The target was a bacterial DUF465 domain-containing protein. Its site lay mostly on helices, where many acidic side chains were interspersed with leucines and small polar residues.

Target sequence: MLGENHSLVHEFPEMKDKIAELAKTDDGFAEDMKTYDNLDKEIRKLELKDSPIDDGSMHQLKHDRSELKDSLHARLSD

Starting antibody Fv: VH: QVQLQQSGPRLVRPSQTLSLTCAISGDSVTNTYYAWSWIRQSPSRGLEWLGRTSYKSSWQNDYAVSVKSRITVNPDTSRNQFTLQLNSVTPEDTALYYCARLRKIVFVWIFNYWGQGTLVTVSS VL: QSALTQPASVSGSPGQSITISCTGTSSDIGNEFSYTWYQQHPDKAPKVLLYYASFQNSGVSSRFSGSKSGNTASLTISGLQAEDQADYHCSSSLNETLLVFGGGTKLTVL

Folding the sequences together gives this model.
């Protein structure tokens, strides 16, 4: 389905319990996870619309989502 | 929860150093997700970011151009606090001073917790 | 140069929508997503409303929305309520390192 959720739990299902634990105990992780989910939702919303945004702007959003995903994954892999 | 508690004098004479302290509870000044900033507010200038200190493998400081020659922001890890020193003050430095926790998320900056504010008057 | 320009005041009646603009005047202002909006009631510290230009901070009503067009970010408040009477500040960055605020906008609810 277009607009599929790329939430952190969807991307790393094997780490679901650690994600839940860090989200409760690490404010920085929780804030980053929320921002990651917001970025993912915004990208999906824009991809489903006929109204394009600038290609550079879309590239920036996708880069930011990827950077944030990598940072969150690094915290999960400790 | 995270709380920032400010302390310091409310009256400072021209040419002296303005010194304020911000004590942190519920978080650590060494938390690498955050930077620790000072901001001031006056009717003529509105909100004005002054500077920050942050820990990323080592301490890093960044200061607003307008005050860079006079400002120092220092962390104190043993007391879990950080300070503002602003040298050679003039009446133009009269303002409500805030400390704040600053979060950078990729390239967006967010002040998500603020101290209670300290009105500092610079006057003879 | 003034880096971010806001109108000094705006007003509206309960139930209306109002928009507060924030215009970057330098090419050194971050990018179209770098804008953060704060609400400040009298004698209180500012609190975050929106970040990333349009993302609502936790606990912020959906009546607050944000957008950007060209070099102007906008905060829109729909269904205006008396409690929305406050000062509103935008912020962004210069060269990813330095932080700047707009001059602030006083919203009066009539």
């Amino acid at each position: 389905m277009l607009g599929e959720n790329h939430s952190l739990v969807h991307e790393f299902p094997e780490m679901k319990d650690k994600i839940a634990e860090l989200a409760k105990t690490d404010d920085g992780f929780a804030e980053d996870m929320k921002t990651y989910d917001n970025l993912d939702k915004e990208i999906r919303k824009l991809e489903l619309k006929d109204s394009p945004i600038d290609d550079g702007s879309m590239h920036q959003l996708k880069h930011d989502r990827s950077e944030l995903k990598d940072s969150l994954h690094a915290r999960l892999s400790d | 929860q995270v709380q920032l508690q400010q302390s310091g004098p409310r009256l400072v004479r021209p040419s002296q150093t303005l010194s304020l302290t911000c004590a942190i509870s519920g978080d650590s000044v060494t938390n690498t997700y955050y930077a620790w900033s000072w901001i001031r507010q006056s009717p003529s200038r509105g909100l004005e970011w002054l500077g920050r200190t942050s820990y990323k493998s080592s301490w890093q400081n960044d200061y607003a151009v307008s005050v860079k020659s006079r400002i120092t922001v220092n962390p104190d890890t043993s007391r879990n606090q950080f300070t503002l020193q602003l040298n050679s003050v003039t009446p133009e430095d009269t303002a409500l001073y805030y400390c704040a926790r600053l979060r950078k998320i990729v390239f967006v900056w967010i002040f998500n917790y603020w101290g209670q504010g300290t009105l500092v008057t610079v006057s003879s | 140069q003034s880096a971010l320009t806001q109108p000094a005041s705006v007003s509206g009646s309960p139930g209306q929508s109002i928009t507060i603009s924030c215009t970057g005047t330098s090419s050194d202002i971050g990018n179209e997503f770098s804008y953060t909006w704060y609400q400040q009631h009298p004698d209180k510290a500012p609190k975050v409303l929106l970040y990333y230009a349009s993302f609502q901070n936790s606990g912020v009503s959906s009546r607050f929305s944000g957008s950007k067009s060209g070099n102007t970010a906008s905060l829109t408040i729909s269904g205006l309520q008396a409690e929305d009477q406050a000062d509103y500040h935008c912020s962004s960055s210069l060269n990813e390192t330095l932080l700047v605020f707009g001059g602030g906008t006083k919203l009066t609810v009539l």

The structures and effects on binding described here were predicted by a model, and are plausible estimates rather than measurements. Antibody residues are marked VH or VL and numbered sequentially along each chain; unmarked residues are the target's. Each design was built on, and compared with, the best so far, called the template.

The first design changed VH Tyr33 to Arg in CDR-H1 and VL Asn31 to Gly in CDR-L1. The tyrosine had rested against Arg75 and hydrogen-bonded to it, while the asparagine had grazed Gln60. The pair scored level with the template and was not kept. The arginine put a like charge near Arg75 and the glycine made no lasting contact, suggesting that neither original contact mattered much.

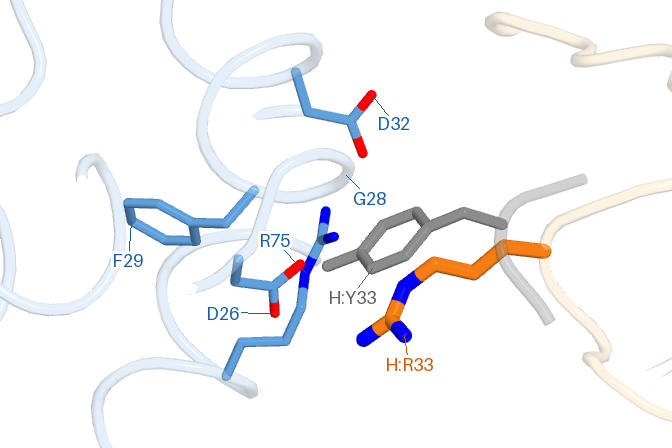
VH Tyr33 to Arg near Asp32 and Arg75, with the old side chain gray, the new one orange and target residues blue. These views use one predicted model apiece and draw its polar contacts as dashes; some don't hold up in repeat predictions, and the text doesn't count them.

Changing VH Tyr33 to Ala, alone, removed the same ring from beside Arg75. The design scored about the same, and the template stayed. Alanine had no steady partner, and VH Arg103 lost its salt bridge to Glu31. Again the Arg75 contact appeared dispensable.

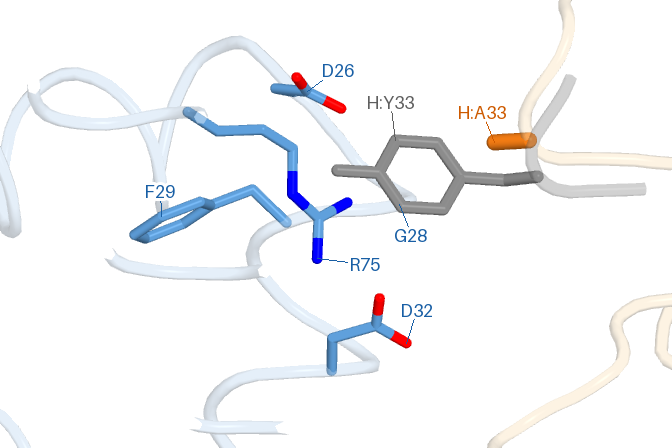
VH Tyr33 to Ala, with Asp32 and Arg75.

In CDR-L2, VL Tyr52 to Trp replaced a ring that lay against Leu39, Leu61 and Asp64 and hydrogen-bonded to the aspartate. This scored far below the template, and the antibody could not be placed reliably. The larger indole probably fitted poorly and could not reproduce the hydroxyl's bond.

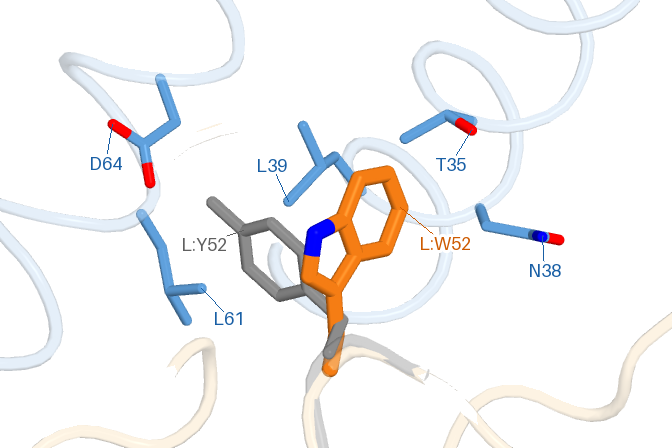
VL Tyr52 to Trp, overlaid near Leu39, Leu61 and Asp64.

Two CDR-H3 changes came together: VH Ile105 to Glu, at a contact with Thr35, and VH Asn112 to Thr, at a hydrogen bond to Glu31. The design scored far below the template and gave no dependable binding geometry. A carboxylate facing this acidic surface was a likely cause, though the threonine may have contributed.

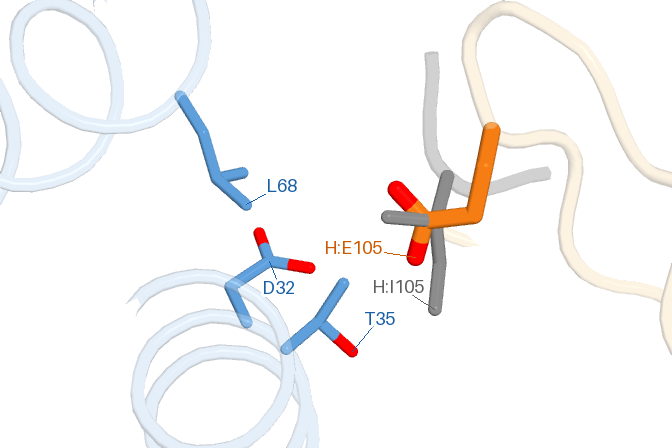
VH Ile105 to Glu, overlaid near Asp32, Thr35 and Leu68.

VH Tyr33 to Leu, beside Arg75, was paired with VH Arg103 to Ile, which replaced a CDR-H3 residue salt-bridged to Glu31 and Asp32. The result fell far below the template, with its placement uncertain. Since VH position 33 had tolerated other residues, losing the arginine was the likelier explanation.

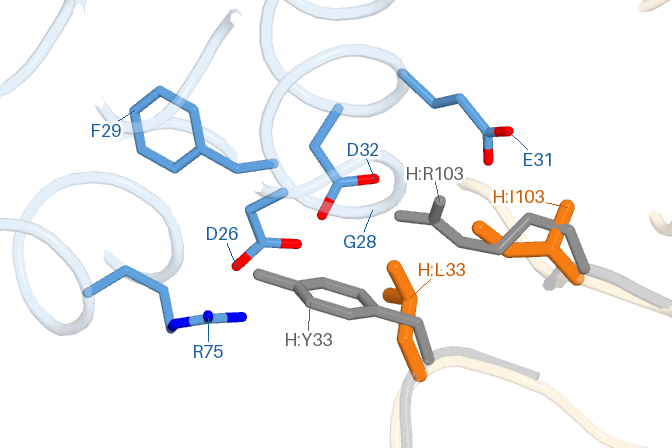
VH Tyr33 to Leu and VH Arg103 to Ile, overlaid near Glu31, Asp32 and Arg75.

VH Tyr33 to Thr and VL Tyr52 to Trp altered the Arg75 contact and the ring beside Leu39, Leu61 and Asp64. This design scored far below the template and yielded no trustworthy complex. The tryptophan had done as much alone and probably sufficed here.

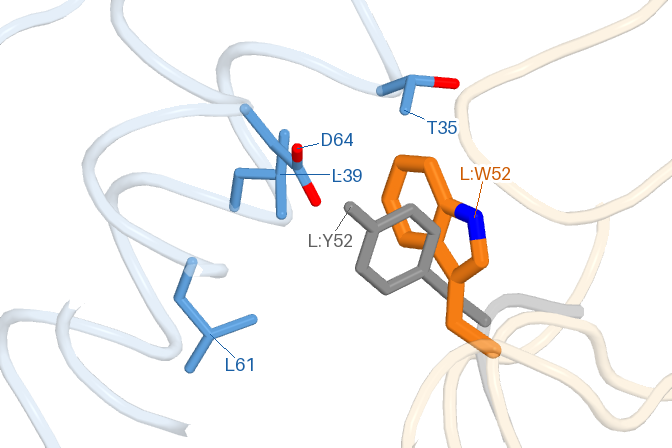
VL Tyr52 to Trp, overlaid near Thr35, Leu39, Leu61 and Asp64.

VH Tyr33 to Val and VH Asn112 to His replaced hydrogen-bond partners of Arg75 and Glu31, respectively. The design scored far above the template and took its place. Valine lightly brushed Asp32, Ser71 and Arg75, while histidine lay against Glu31. VH Ile105 moved from Thr35 to Asp64, VL Tyr52 reached Thr35, and the VL Gln56 backbone bonded to Lys34, although other polar contacts were lost. The interface may have settled more favorably, but neither change could be credited alone.

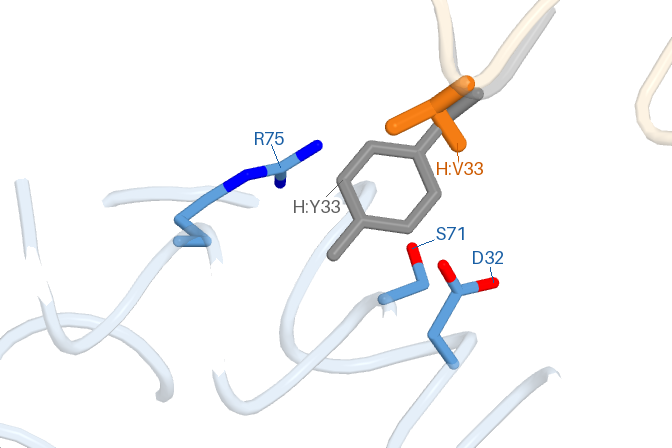
VH Tyr33 to Val, overlaid near Asp32, Ser71 and Arg75.

VH Phe107 to Arg exchanged a CDR-H3 ring that had leaned on Gln60. It scored above the template and was carried forward. The antibody shifted, and arginine kept the Gln60 contact while adding packing and a salt bridge at Asp64; VH Tyr34 and VH Arg101 also engaged Glu31. A long chain with a positive tip apparently suited this acidic helix.

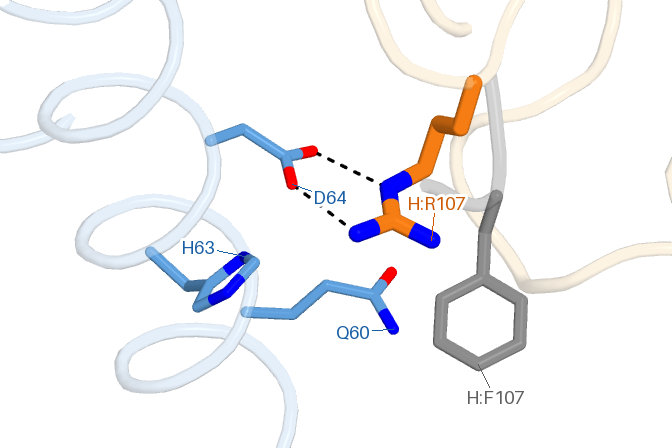
VH Phe107 to Arg, with Gln60, His63 and Asp64.

VH Arg103 to Gln neutralized a residue that had bridged Glu31 and Asp32 and bonded to the Gly28 backbone. The design scored far below the template. Glutamine merely rested on Glu31, which also lost its contacts with VH Tyr34 and VH Arg101. Together with the earlier isoleucine, this suggested a need for positive charge here.

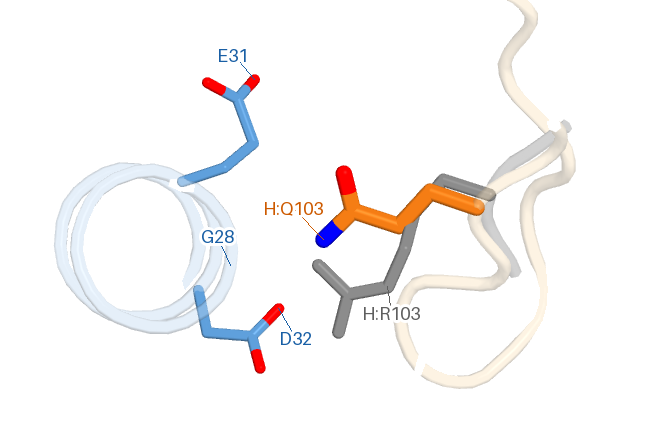
VH Arg103 to Gln, with Gly28, Glu31 and Asp32.

Next came VH Arg107 to Asn with VL Glu32 to Gln. The arginine had engaged Gln60 and Asp64; the glutamate, in CDR-L1, had bonded to Ser57 near the like-charged Asp54. The pair scored far below the template. Glutamine retained the Ser57 bond, whereas asparagine offered Asp64 only a hydrogen bond, so the lost salt bridge and packing were the more probable cause.

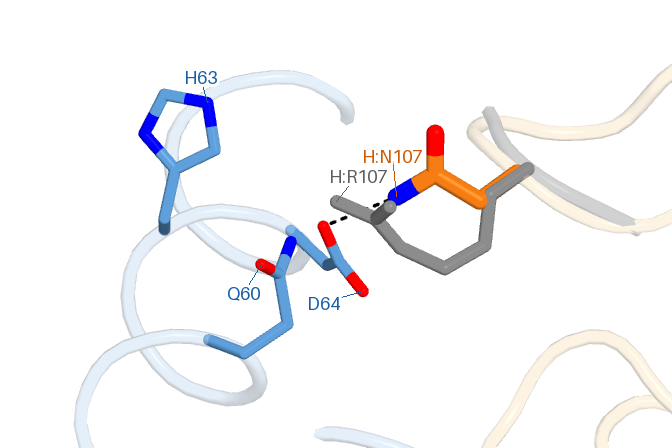
VH Arg107 to Asn, with Gln60, His63 and Asp64.

VL Ser54 to Leu and VL Asn57 to Tyr changed CDR-L2, where the serine had lacked a steady partner and the asparagine had skimmed Lys34. This design scored above the template and replaced it. Leucine lay against Glu42 and tyrosine hydrogen-bonded to Glu31, which VH Tyr34 and VH Arg101 released. The longer side chains plausibly widened the loop's reach, though their contributions were not separated.

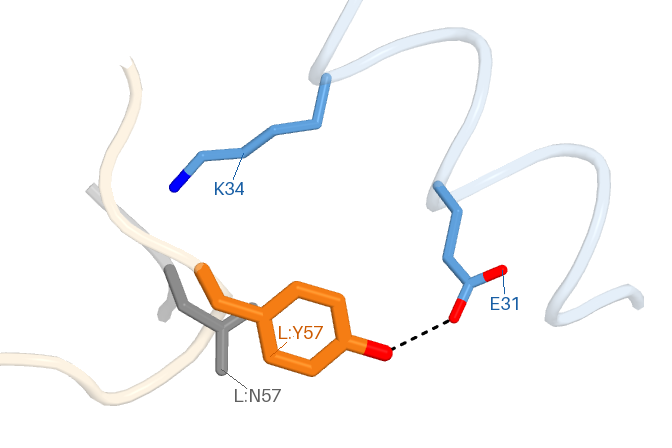
VL Asn57 to Tyr, with Glu31 and Lys34.

VL Phe33 to His accompanied the framework change VL Tyr51 to Thr. The phenylalanine had covered Ser57, Gln60 and Leu61, and the tyrosine had both touched and hydrogen-bonded to Thr35. The design scored below the template. Histidine kept Ser57 and Leu61 and bonded to Gln60, but threonine made no stable contact. Losing the bond to Thr35, or setting a more polar ring against Leu61, may have been responsible.

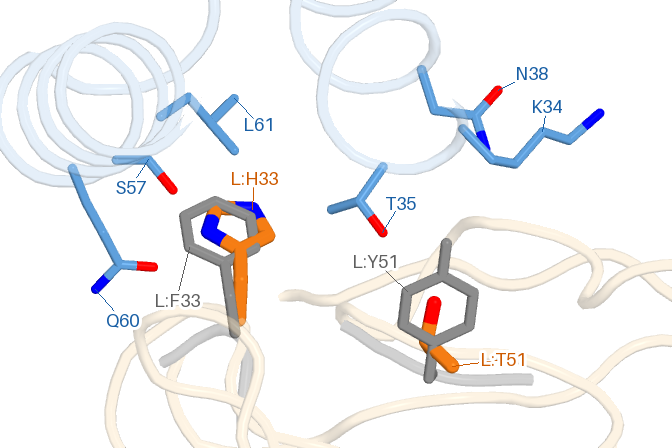
VL Phe33 to His and VL Tyr51 to Thr, with Thr35, Ser57, Gln60 and Leu61.

VH Val106 to Asn and VL Tyr57 to Lys replaced a CDR-H3 contact with Asp64 and the hydrogen bond to Glu31. The design scored on a par with the template and was set aside. In a shifted complex, asparagine bonded to Asp64 and Glu67, and lysine formed a salt bridge with Glu31. VH Arg103 lost its own bridge to that glutamate, so gains and losses may have cancelled.

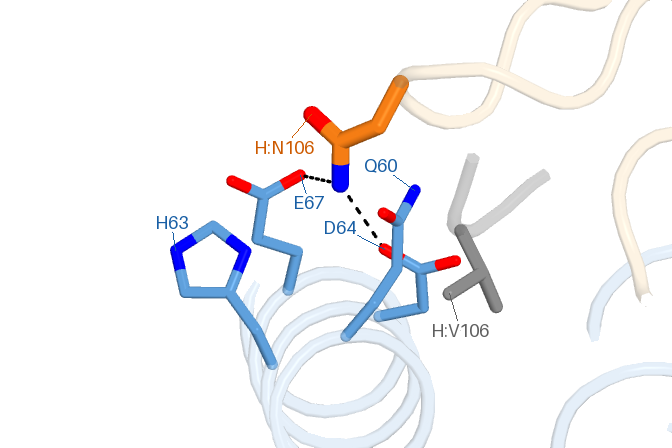
VH Val106 to Asn, overlaid near Asp64 and Glu67.

VH Tyr34 to Arg was combined with VL Glu32 to Asn. The tyrosine had brushed Asp27, Gly28 and Glu31, and the glutamate had held Ser57 near Asp54. They scored about even with the template, which was retained. Arginine bridged to Glu31 as VL Tyr57 let go of it, and asparagine found no regular partner. Once more, Glu31 seemed to trade partners without net benefit.

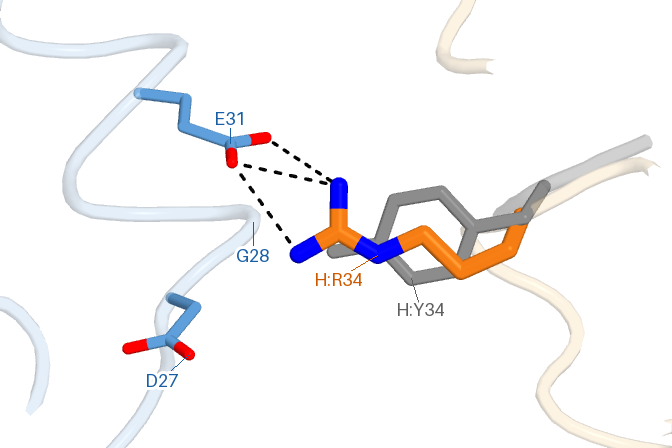
VH Tyr34 to Arg, with Asp27, Gly28 and Glu31.

VH Ile105 to Asn and VH Val106 to Lys exchanged two branched nonpolar residues that had rested on Thr35 and Asp64, respectively. The result scored below the template. Asparagine only grazed Asp32, and lysine scarcely reached Glu67. Close packing had apparently been surrendered with no salt bridge in return.

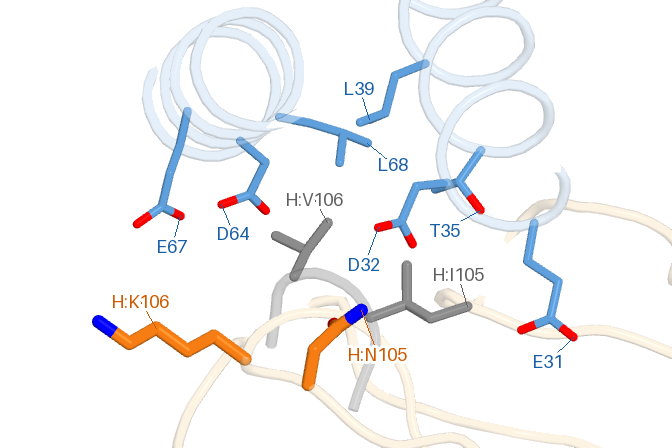
VH Ile105 to Asn and VH Val106 to Lys, with Asp32, Thr35, Asp64 and Glu67.

VH Val106 to Lys then appeared with VL Tyr51 to Glu, altering contacts with Asp64 and Thr35. This scored far below the template. The antibody shifted, lysine lay against His63, and glutamate kept the Thr35 bond without the ring's packing. VH Arg107 lost its hold on Asp64. That loss and the added negative charge were plausible causes, but neither change was tested alone.

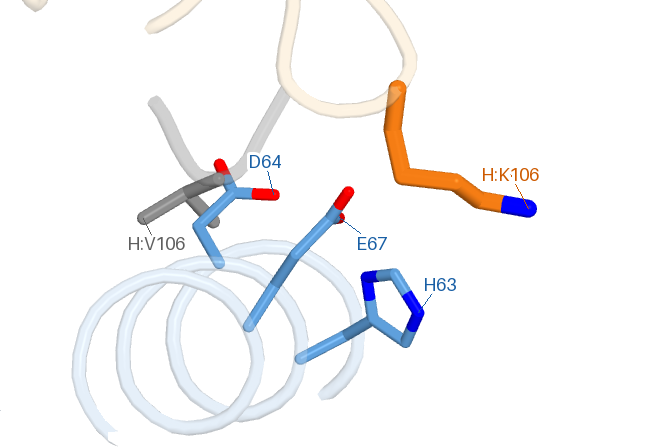
VH Val106 to Lys, overlaid near His63, Asp64 and Glu67.

VL Tyr52 to Asp put a short acidic residue where the ring had met Leu39, Leu61 and Asp64. The design scored far below the template, and no reliable arrangement emerged. Aspartate probably left the leucines uncovered and repelled Asp64. As tryptophan had also fared poorly, both shape and chemistry seemed to matter.

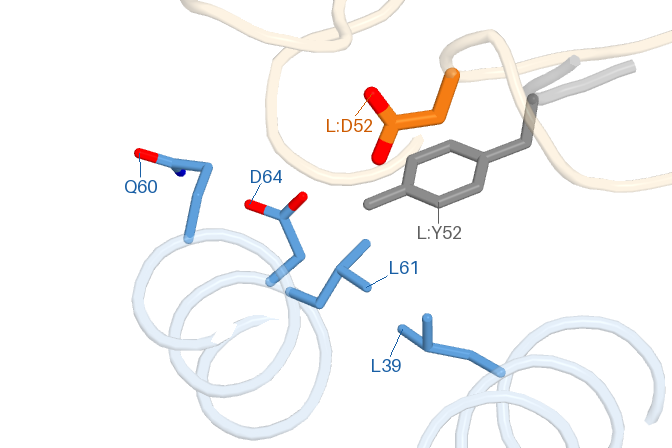
VL Tyr52 to Asp, with Leu39, Leu61 and Asp64.

VL Glu32 to His and VL Phe33 to Leu changed neighbors that had both touched Ser57, with the ring also covering Gln60 and Leu61. The pair scored far below the template. Histidine brushed Gln60 and leucine kept Gln60 and Leu61, but neither held Ser57, and VL Tyr52 lost Leu61. An earlier design had tolerated losing the glutamate, so the missing aromatic ring was a reasonable suspect, though the histidine could not be excluded.

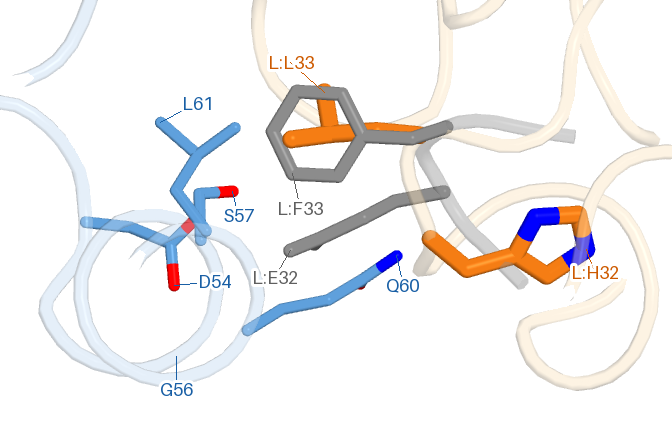
VL Glu32 to His and VL Phe33 to Leu, with Ser57, Gln60 and Leu61.

The best design overall carried VH Tyr33 to Val, VH Phe107 to Arg, VH Asn112 to His, VL Ser54 to Leu and VL Asn57 to Tyr. It scored far above the start, and its interface was predicted with confidence.

Its sequence: VH: QVQLQQSGPRLVRPSQTLSLTCAISGDSVTNTVYAWSWIRQSPSRGLEWLGRTSYKSSWQNDYAVSVKSRITVNPDTSRNQFTLQLNSVTPEDTALYYCARLRKIVRVWIFHYWGQGTLVTVSS VL: QSALTQPASVSGSPGQSITISCTGTSSDIGNEFSYTWYQQHPDKAPKVLLYYALFQYSGVSSRFSGSKSGNTASLTISGLQAEDQADYHCSSSLNETLLVFGGGTKLTVL

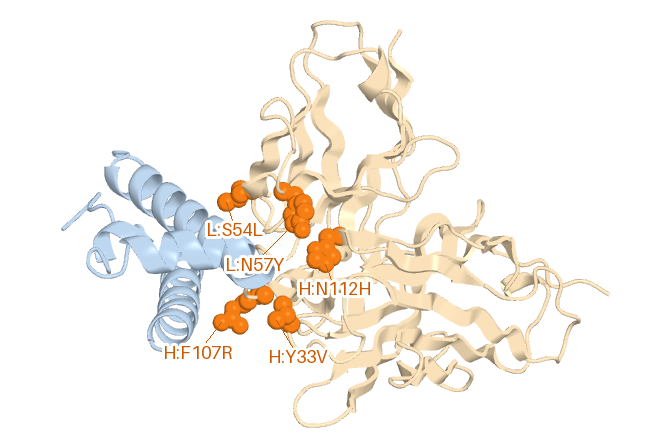
The whole final complex, with the target pale blue, the antibody pale orange and side chains differing from the start as orange spheres.

For this target, the predictions favored arginines at VH 103, facing Glu31 and Asp32, and at VH 107, facing Asp64 and Glu67. Between them they favored nonpolar packing at VH 105, while VH 106 accepted asparagine in one pairing. The preferred aromatic contacts were VL Tyr52 against Leu39, Leu61 and Asp64 and, on evidence from paired changes, VL Phe33 over Ser57 and Leu61 and VL Tyr51 on Thr35. VH Val33 with VH His112, and VL Leu54 with VL Tyr57, were favored as pairs. The predictions disfavored removing either arginine, replacing those three aromatic rings, or adding acidic residues near Thr35 and Asp64. Positive charge alone was not enough: designs with extra cations at Glu31 gained nothing, and both with lysine at VH 106 scored lower.